# Mutations in a minibinder against a Sphingobacterium SGNH/GDSL hydrolase family protein

The target was an SGNH/GDSL hydrolase family protein from Sphingobacterium.

Target sequence: MNLTHAIMACCATFLSVNASAKANFIFLGNEPFVQQELLADSTLPDQQAIATLLKSKTPITWLFAGNSITQGAKHTHGSRTYSEIFFERVRYEMGRYRDIIINMGVSGNTSKNVLDDFDWRVAHSKPQVVFLMIGTNDAATDKAISVEQYGENLKTLIQKIRALGAIPVLLSPTPILESHAPERANLKHYVIKMSEVVQKEQVIFVNQWEIWNGELKAKYKDQWSKLLLNDPLHPNGLGHKEMAISLFKALSIFDPKQPTCGGEYYEGYH

Starting minibinder: SMSKEMKEELLKVIDIVAERMPALNPLKERLKRAVREGKPFENIVLNAQFYLARNGYEKEDIARTMIESAEEVEAQ

In silico complex, binder last:
């Protein structure tokens, strides 16, 4: 990746951060690099804990919880979900062949559904890291989950993940075509609520909503929905690849030369 | 991690951005030290961007200035 492309990637991240998410400040190594005049809400301990896990030879169980977008279902047309792309990144490209990924995404799930079945969906497998992407169905009017109840459910889920000794990583919902999904027209406010909760709870937050509305819309222009979505709600295979890349950047495991990160796949002799 | 060439280029970008957005000057030498020490590229750039935003520059102006500065450095 050349200088300009690397700068553009940082700009896309920077532009995707709304005012309520400014607290996700990045430190340079172990030193506080910029004056700490922003609110001191920091995910540095969790970022350091994940980095320590990645340096260890001890295997990691990575758990993905959420709805149909996490489950993958039919929407990728046989392409890998972001959890499966993450699997190739850690087990193959990073040489962590003993790590386990577990996809516990369930079509139709809300934050309440994940909370109600937490012991089975999350706790049973004793994960070290839990990725939670939830909210697209919470925002559906027929689910009758208010923005405030959603926030309380997220707080409880975060607390239960930490009680396991696991590290929570929350991913915002991705954007939808609201004109074609009017029952979810309020989804943006659920994203804002998640950003507020993760700031207060000091949780690593992958703000996919801001990344897609900023960086990815700039990259894909007016074709962004055609190229990244299978339907008004669900990312397609390329959309899942972009979701995985955002996650790799958030965990400091992005490597632009690697196929999971957008690099070229090797083709060997036949 | 940054190549030697990318470190040299990023040092130049920091100088150009500080000329165009003078509020960066109090942080400039700390940013350049971080580059020389091989700190992560994203951390250096994002810290500069957030520092400028806190000091009154619009996010779009900051992004544009950094991209233009990078393009100028690569054209040299």
């Amino acid at each position: 990746m050349n200088l300009t492309h690397a700068i553009m990637a940082c700009c896309a991240t920077f532009l995707s951060v709304n005012a309520s998410a400014k607290a996700n400040f990045i430190f340079l190594g172990n030193e506080p690099f910029v004056q700490q005049e922003l609110l001191a809400d920091s995910t540095l301990p969790d970022q350091q804990a994940i980095a320590t896990l990645l340096k260890s030879k001890t295997p990691i169980t990575w758990l993905f919880a959420g709805n149909s977008i996490t489950q993958g279902a039919k929407h990728t047309h046989g392409s890998r979900t972001y959890s499966e792309i993450f699997f190739e990144r850690v087990r193959y490209e990073m040489g962590r062949y003993r790590d386990i990924i577990i996809n516990m995404g369930v079509s139709g799930n809300t934050s309440k559904n994940v909370l109600d079945d937490f012991d089975w969906r999350v706790a049973h497998s004793k994960p070290q890291v839990v990725f939670l992407m939830i909210g697209t169905n919470d925002a559906a009017t027929d689910k009758a989950i208010s923005v405030e109840q959603y926030g309380e459910n997220l707080k409880t889920l975060i607390q239960k993940i930490r009680a396991l000794g696991a590290i929570p990583v929350l991913l915002s919902p991705t954007p939808i075509l609201e004109s074609h999904a009017p029952e979810r027209a309020n989804l943006k406010h659920y994203v804002i609520k998640m950003s507020e909760v993760v700031q207060k709870e000091q949780v690593i937050f992958v703000n996919q909503w801001e990344i897609w509305n900023g960086e990815l819309k700039a990259k894909y222009k007016d074709q962004w929905s055609k190229l990244l979505l299978n339907d008004p709600l669900h990312p397609n295979g390329l959309g899942h690849k972009e979701m995985a890349i955002s996650l790799f950047k958030a965990l400091s495991i992005f490597d632009p030369k690697q196929p999971t990160c957008g690099g070229e796949y090797y083709e060997g002799y036949h | 991690s940054m190549s030697k060439e990318m470190k040299e280029e990023l040092l130049k970008v920091i100088d150009i951005v500080a000329e165009r957005m003078p509020a960066l000057n109090p942080l400039k030498e700390r940013l350049k030290r971080a580059v020389r020490e091989g700190k992560p590229f994203e951390n250096i750039v994002l810290n500069a961007q957030f520092y400028l935003a806190r000091n009154g520059y619009e996010k779009e102006d900051i992004a544009r200035t950094m991209i233009e500065s990078a393009e100028e450095v690569e054209a040299q």

Every structure and binding outcome here came from prediction, and nothing was measured.

## Binder helices 3 and 2

The first candidate, I to V at position 44 in binder helix 3, left computed binding about unchanged. Neither side chain made a lasting contact with the target, which probably explains why removing a methyl group mattered so little. The starting design was kept.

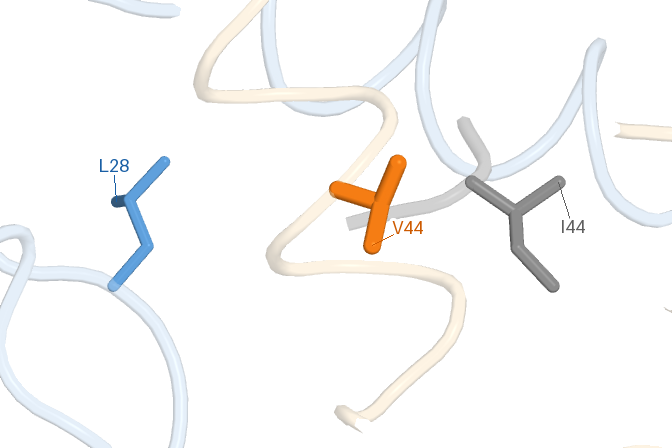
I to V at binder position 44 near target L28, with the old side chain in gray, the new one in orange and the target in blue. These views use one predicted model apiece and draw its polar contacts as dashes; the text follows the consensus of the predictions, so the two can differ.

Two mutations in helix 2, A to Y at position 23 and E to Y at position 29, gave a predicted gain. Neither original residue had engaged the target steadily. Binder Y23 lay against target T58, P59 and Q128 and hydrogen-bonded to the P59 backbone, while binder Y29 met target A40 and P45. The pose shifted, and binder P22, N25 and P26 reached target S56, T52 and L53, respectively. Tyrosine offers a broad ring and a polar tip, which plausibly suited this mixed surface, although the two contributions could not be separated. This became the best design so far.

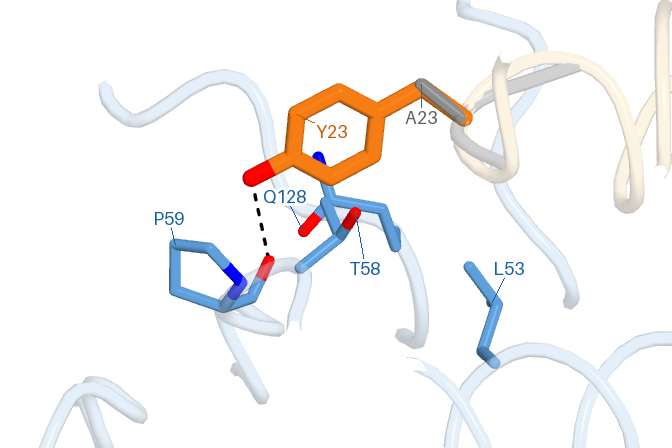
A to Y at binder position 23 with target L53, T58, P59 and Q128, the old binder laid onto the new pose.

## The target's N-terminal helix

Combining E to Y at position 60 with I to A at position 62, both in helix 4, brought a large predicted loss. Binder E60 had only grazed target L15, whereas binder I62 had rested on target F14. The candidate could not be docked with confidence, so its new contacts were unknown. Alanine may have left the F14 ring poorly covered, but the tyrosine could also have interfered. Both mutations were dropped.

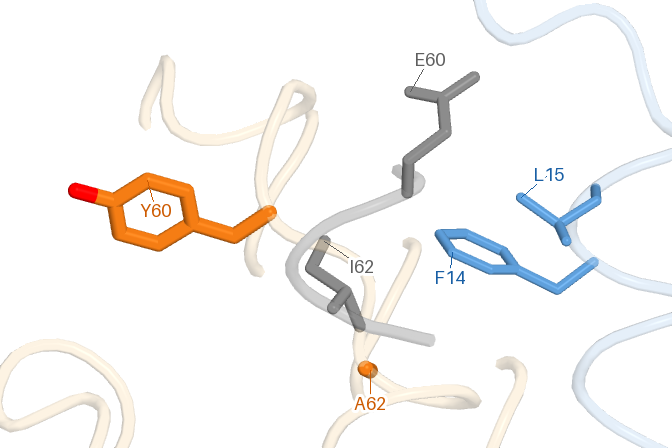
I to A at binder position 62 and E to Y at position 60 with target F14 and L15, the candidate laid onto the earlier pose.

With E to I at position 9 and E to Y at position 74, computed binding went down sharply. Binder E9, in helix 1, had touched target L3. Binder E74, in helix 4, had lain against target N2, L3 and T4, hydrogen-bonding to the L3 and T4 backbone and to the T4 side chain. No reliable pose emerged, and the pair was discarded. A carboxylate suits the exposed backbone NH groups at the start of a helix, so losing E74 was a plausible, though unproven, cause.

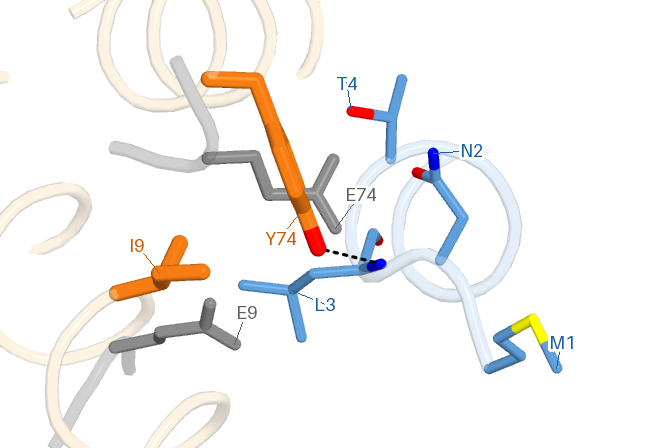
E to Y at binder position 74 and E to I at position 9, with target M1, N2, L3 and T4.

## The patch around target L53

The single mutation N to I at position 25 was predicted to boost binding. In helix 2, the asparagine had contacted target A49 and T52, and isoleucine kept these while adding target L53. A branched hydrocarbon probably matched this largely nonpolar helical face better than an amide did. The candidate became the best design so far.

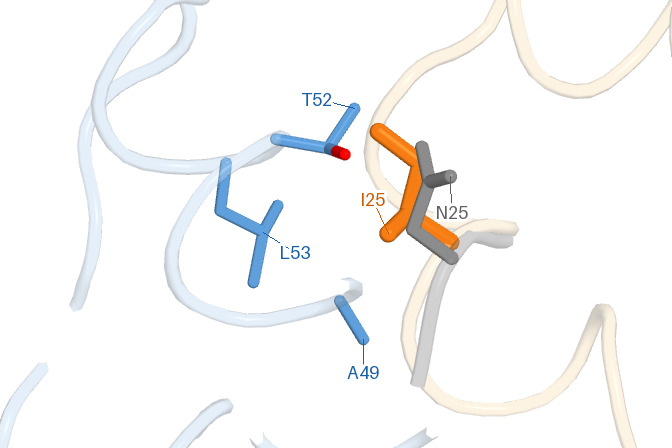
N to I at binder position 25, with target A49, T52 and L53.

A large predicted loss followed from P to A at position 26, Y to E at position 29 and E to D at position 74. Binder P26 had nestled against target L53, Q128 and I167, and binder Y29 against target P45, but neither replacement held a steady contact. The shorter D74 still touched target L3 and hydrogen-bonded to T4, yet gave up the packing on N2 and T4 and the bond to the L3 backbone. Since contacts thinned at every mutated site, no single mutation could be blamed, and none was kept.

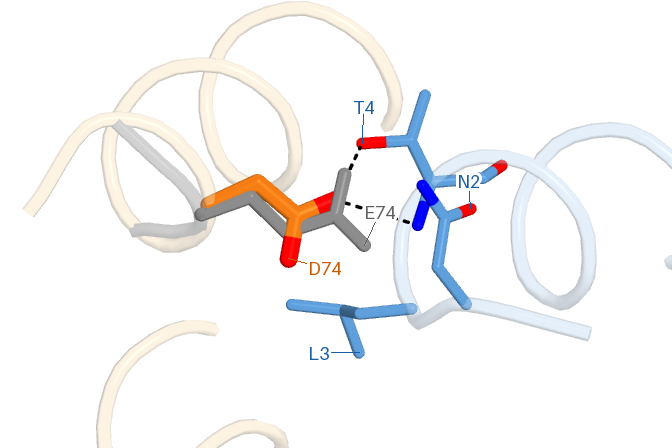
E to D at binder position 74 with target N2, L3 and T4, the old binder laid onto the new pose.

## Binder helix 3 and its neighbors

The next candidate carried I to Y at position 25, N to Y at position 47 and Q to W at position 49, and was predicted to be very harmful to binding. Binder I25 had covered target A49, T52 and L53, while in helix 3, binder N47 had met target F33 and binder Q49 target F14. The prediction did not settle on a trustworthy complex. Placing large aromatics at sites already in contact may have overcrowded the interface, and the mutations were set aside.

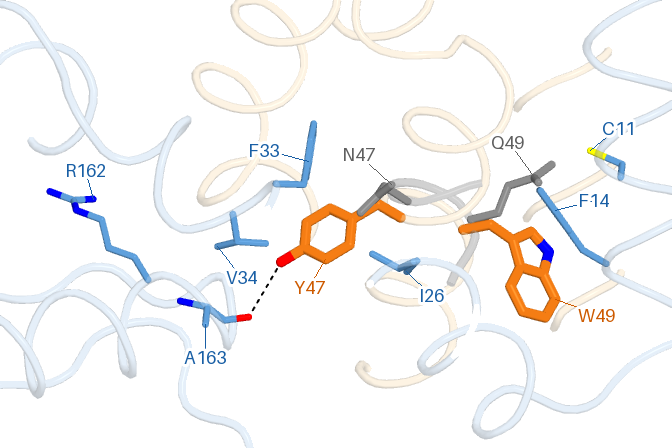
N to Y at binder position 47 and Q to W at position 49, with target residues including C11, F14, I26 and F33.

Computed binding went up with Q to A at position 49, K to R at position 59 and M to L at position 66. Binder A49 still touched target F14, so a long side chain appeared unnecessary there. In helix 4, R59 reproduced the lysine's packing on target F14 and its hydrogen bonds to the F14 and V17 backbone. Binder M66 had only brushed target I7, whereas L66 sat against target C11. Elsewhere, binder V13 gained target L3 and binder L27 gained target L38, though binder R30 and R33 lost contacts. A closer nonpolar fit along the target's N-terminal helix may have helped, but the mutations were not tested singly. All three entered the best design so far.

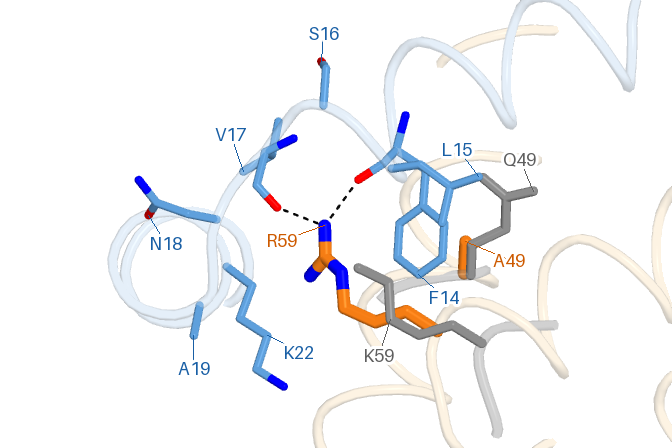
K to R at binder position 59 and Q to A at position 49, with target residues including F14, L15 and V17.

Pairing I to L at position 25 with E to S at position 71 was predicted to diminish binding greatly. Binder L25 retained target T52 and L53 but lost A49, and position 71 in helix 4 stayed at the fringe of target T4. Binder V13, L27 and Y29 also lost contacts. Leucine branches farther from the backbone than isoleucine and may have fitted less well, although an effect of the serine could not be excluded. The pair was not retained.

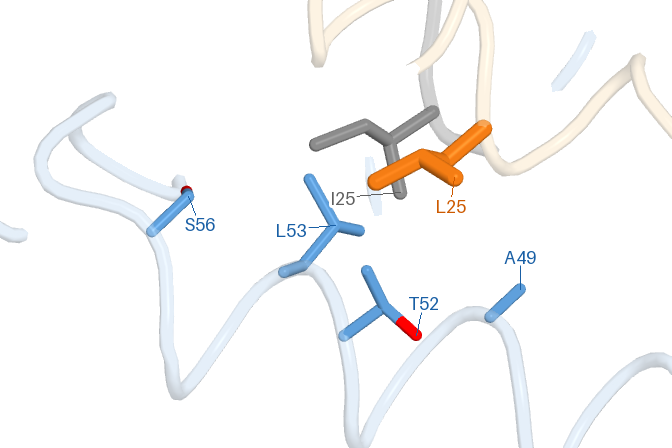
I to L at binder position 25, with target A49, T52, L53 and S56.

On its own, R to G at position 54 produced a predicted loss. This helix 3 arginine had leaned on target I26 and L164 and hydrogen-bonded to the backbone of target A163 and L164. Glycine made only a backbone hydrogen bond to target K126, and neighboring helix 2 traded some contacts for others. The missing side chain, perhaps together with glycine's poor helix propensity, was the likely cause. Arginine was kept.

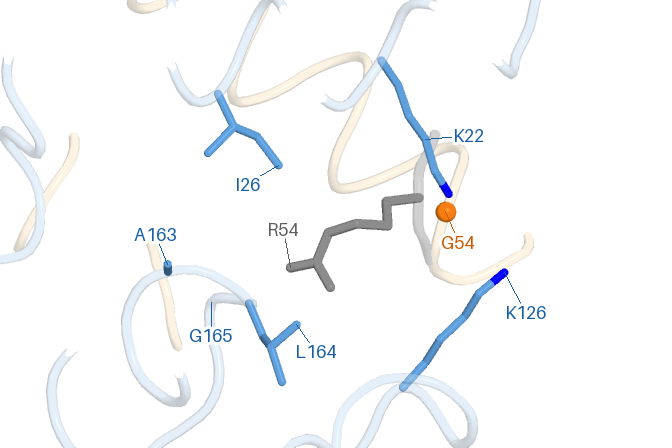
R to G at binder position 54, with target residues including I26, K126, A163 and L164.

Computed binding fell steeply after A to T at position 34 and F to M at position 50. Position 34 in helix 2 remained marginal, grazing target E37 and no longer L38. Binder M50 touched the same target F14, V17 and F25 as the phenylalanine had, so the contacts did not explain the size of the loss. A rigid ring might fill this aromatic site better than a flexible thioether, but that mutation was not isolated. Neither was carried forward.

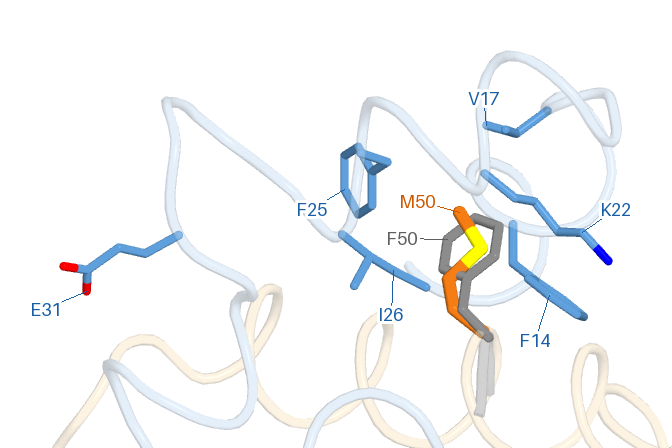
F to M at binder position 50, with target residues including F14, V17 and F25.

## The target's N-terminus and binder helix 2

F to Y at position 41 was predicted to be harmful. The phenylalanine in helix 3 had fitted against target L3, A6, I7 and C10. Tyrosine kept A6 and C10 but exchanged L3 and I7 for M1, and binder M6, E9 and V13 lost their hold on target N2 or L3, although binder L10 picked up L3. The added hydroxyl probably suited this nonpolar site poorly and displaced the ring, so phenylalanine stayed.

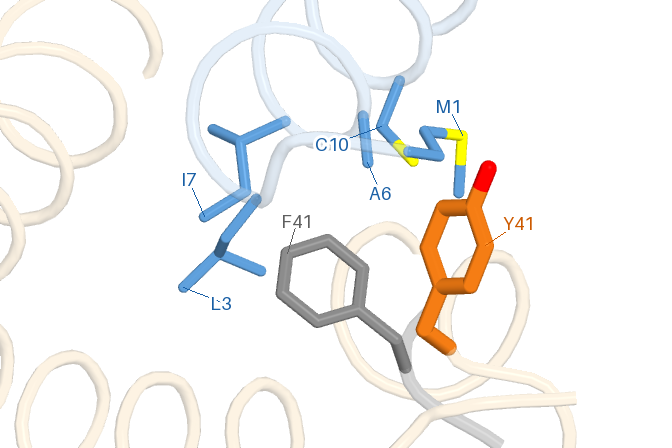
F to Y at binder position 41, with target M1, L3, A6, I7 and C10.

Together, I to L at position 25 and E to Y at position 74 gave a large predicted loss. This time binder L25 preserved the contacts with target A49, T52 and L53. Binder Y74, however, only skimmed target N2 and T4 and made none of the glutamate's hydrogen bonds. That pointed to position 74, but both mutations had also appeared in earlier candidates with large predicted losses, and neither was ever tried alone. Both were rejected.

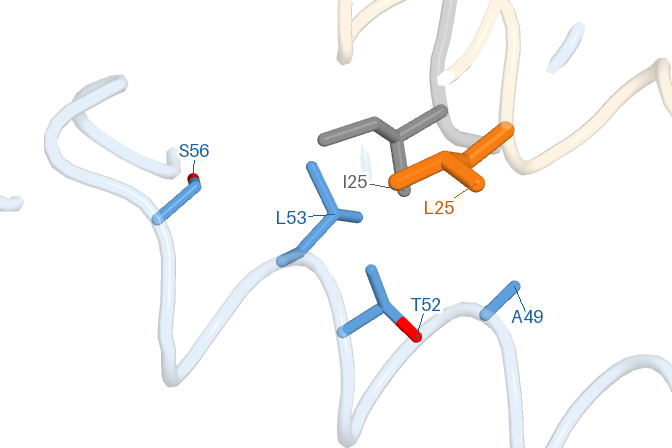
I to L at binder position 25, with target A49, T52, L53 and S56.

For L to V at position 27 with N to Q at position 55, the result was a predicted gain. Binder L27 had touched target L38, whereas V27 lay against target G165. Position 55 in helix 3 remained peripheral, brushing target Q128 as well as L164. Binder P22 gained target S56, binder R30 hydrogen-bonded to the target R162 backbone, and binder R54 formed a backbone hydrogen bond to target K126, while binder M6 and Y29 lost contacts. The smaller valine may have let helix 2 settle differently, though the credit could not be divided. Both mutations were kept.

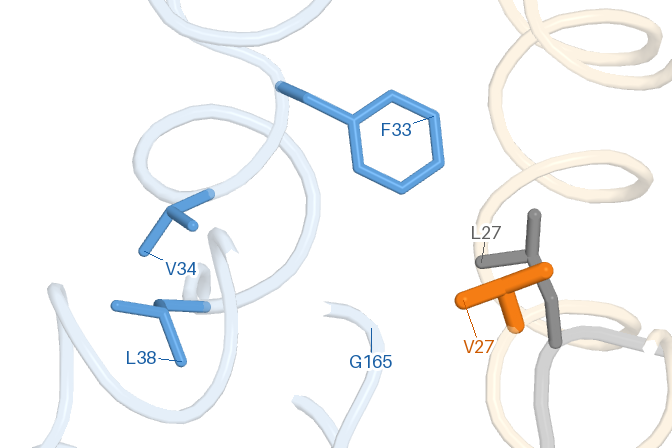
L to V at binder position 27, with target F33, V34, L38 and G165.

## The interface as a whole

That candidate was the best overall, with a confidently modelled interface and a large predicted gain over the start. It carried binder Y23, I25, V27, Y29, A49, Q55, R59 and L66.

Final minibinder: SMSKEMKEELLKVIDIVAERMPYLIPVKYRLKRAVREGKPFENIVLNAAFYLARQGYEREDIARTLIESAEEVEAQ

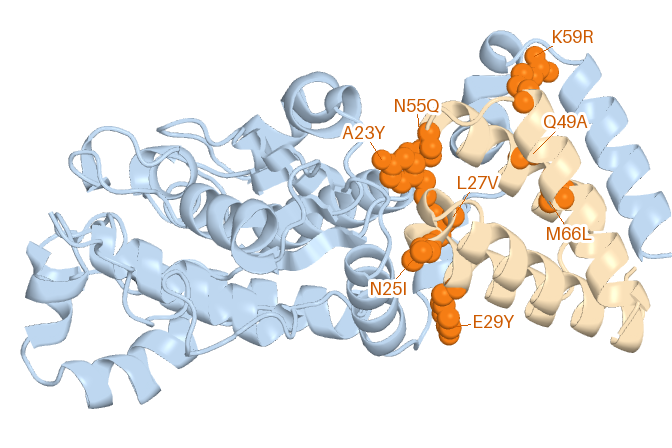
The whole final complex, with the target in pale blue, the binder in pale orange and side chains that differ from the start as orange spheres.

The predictions favored a nonpolar face along the target's N-terminal helix. Binder F41, V45, L66, I67 and A70 covered the stretch from target L3 to C11, and binder L46, A49, F50 and I62 surrounded target F14. Polar groups held the ends of this stretch, with binder E74 bonding to target L3 and T4, and binder R59 to the backbone of target F14, L15 and V17.

At a second patch, they favored isoleucine at binder position 25 against target A49, T52 and L53, with P26 beside it and a small nonpolar residue at 27. The tyrosines at binder positions 23 and 29, favored as a pair, reached target P59 and P45.

The clearest mutations to avoid, each predicted to be harmful alone, were tyrosine at binder position 41 and glycine at 54. Evidence from combinations also argued against replacing binder I25, P26, F50, I62 or E74, or placing large aromatics at 47 and 49. Even chemically conservative mutations accompanied predicted losses, suggesting that this target rewards the shape and reach of a side chain as well as its class.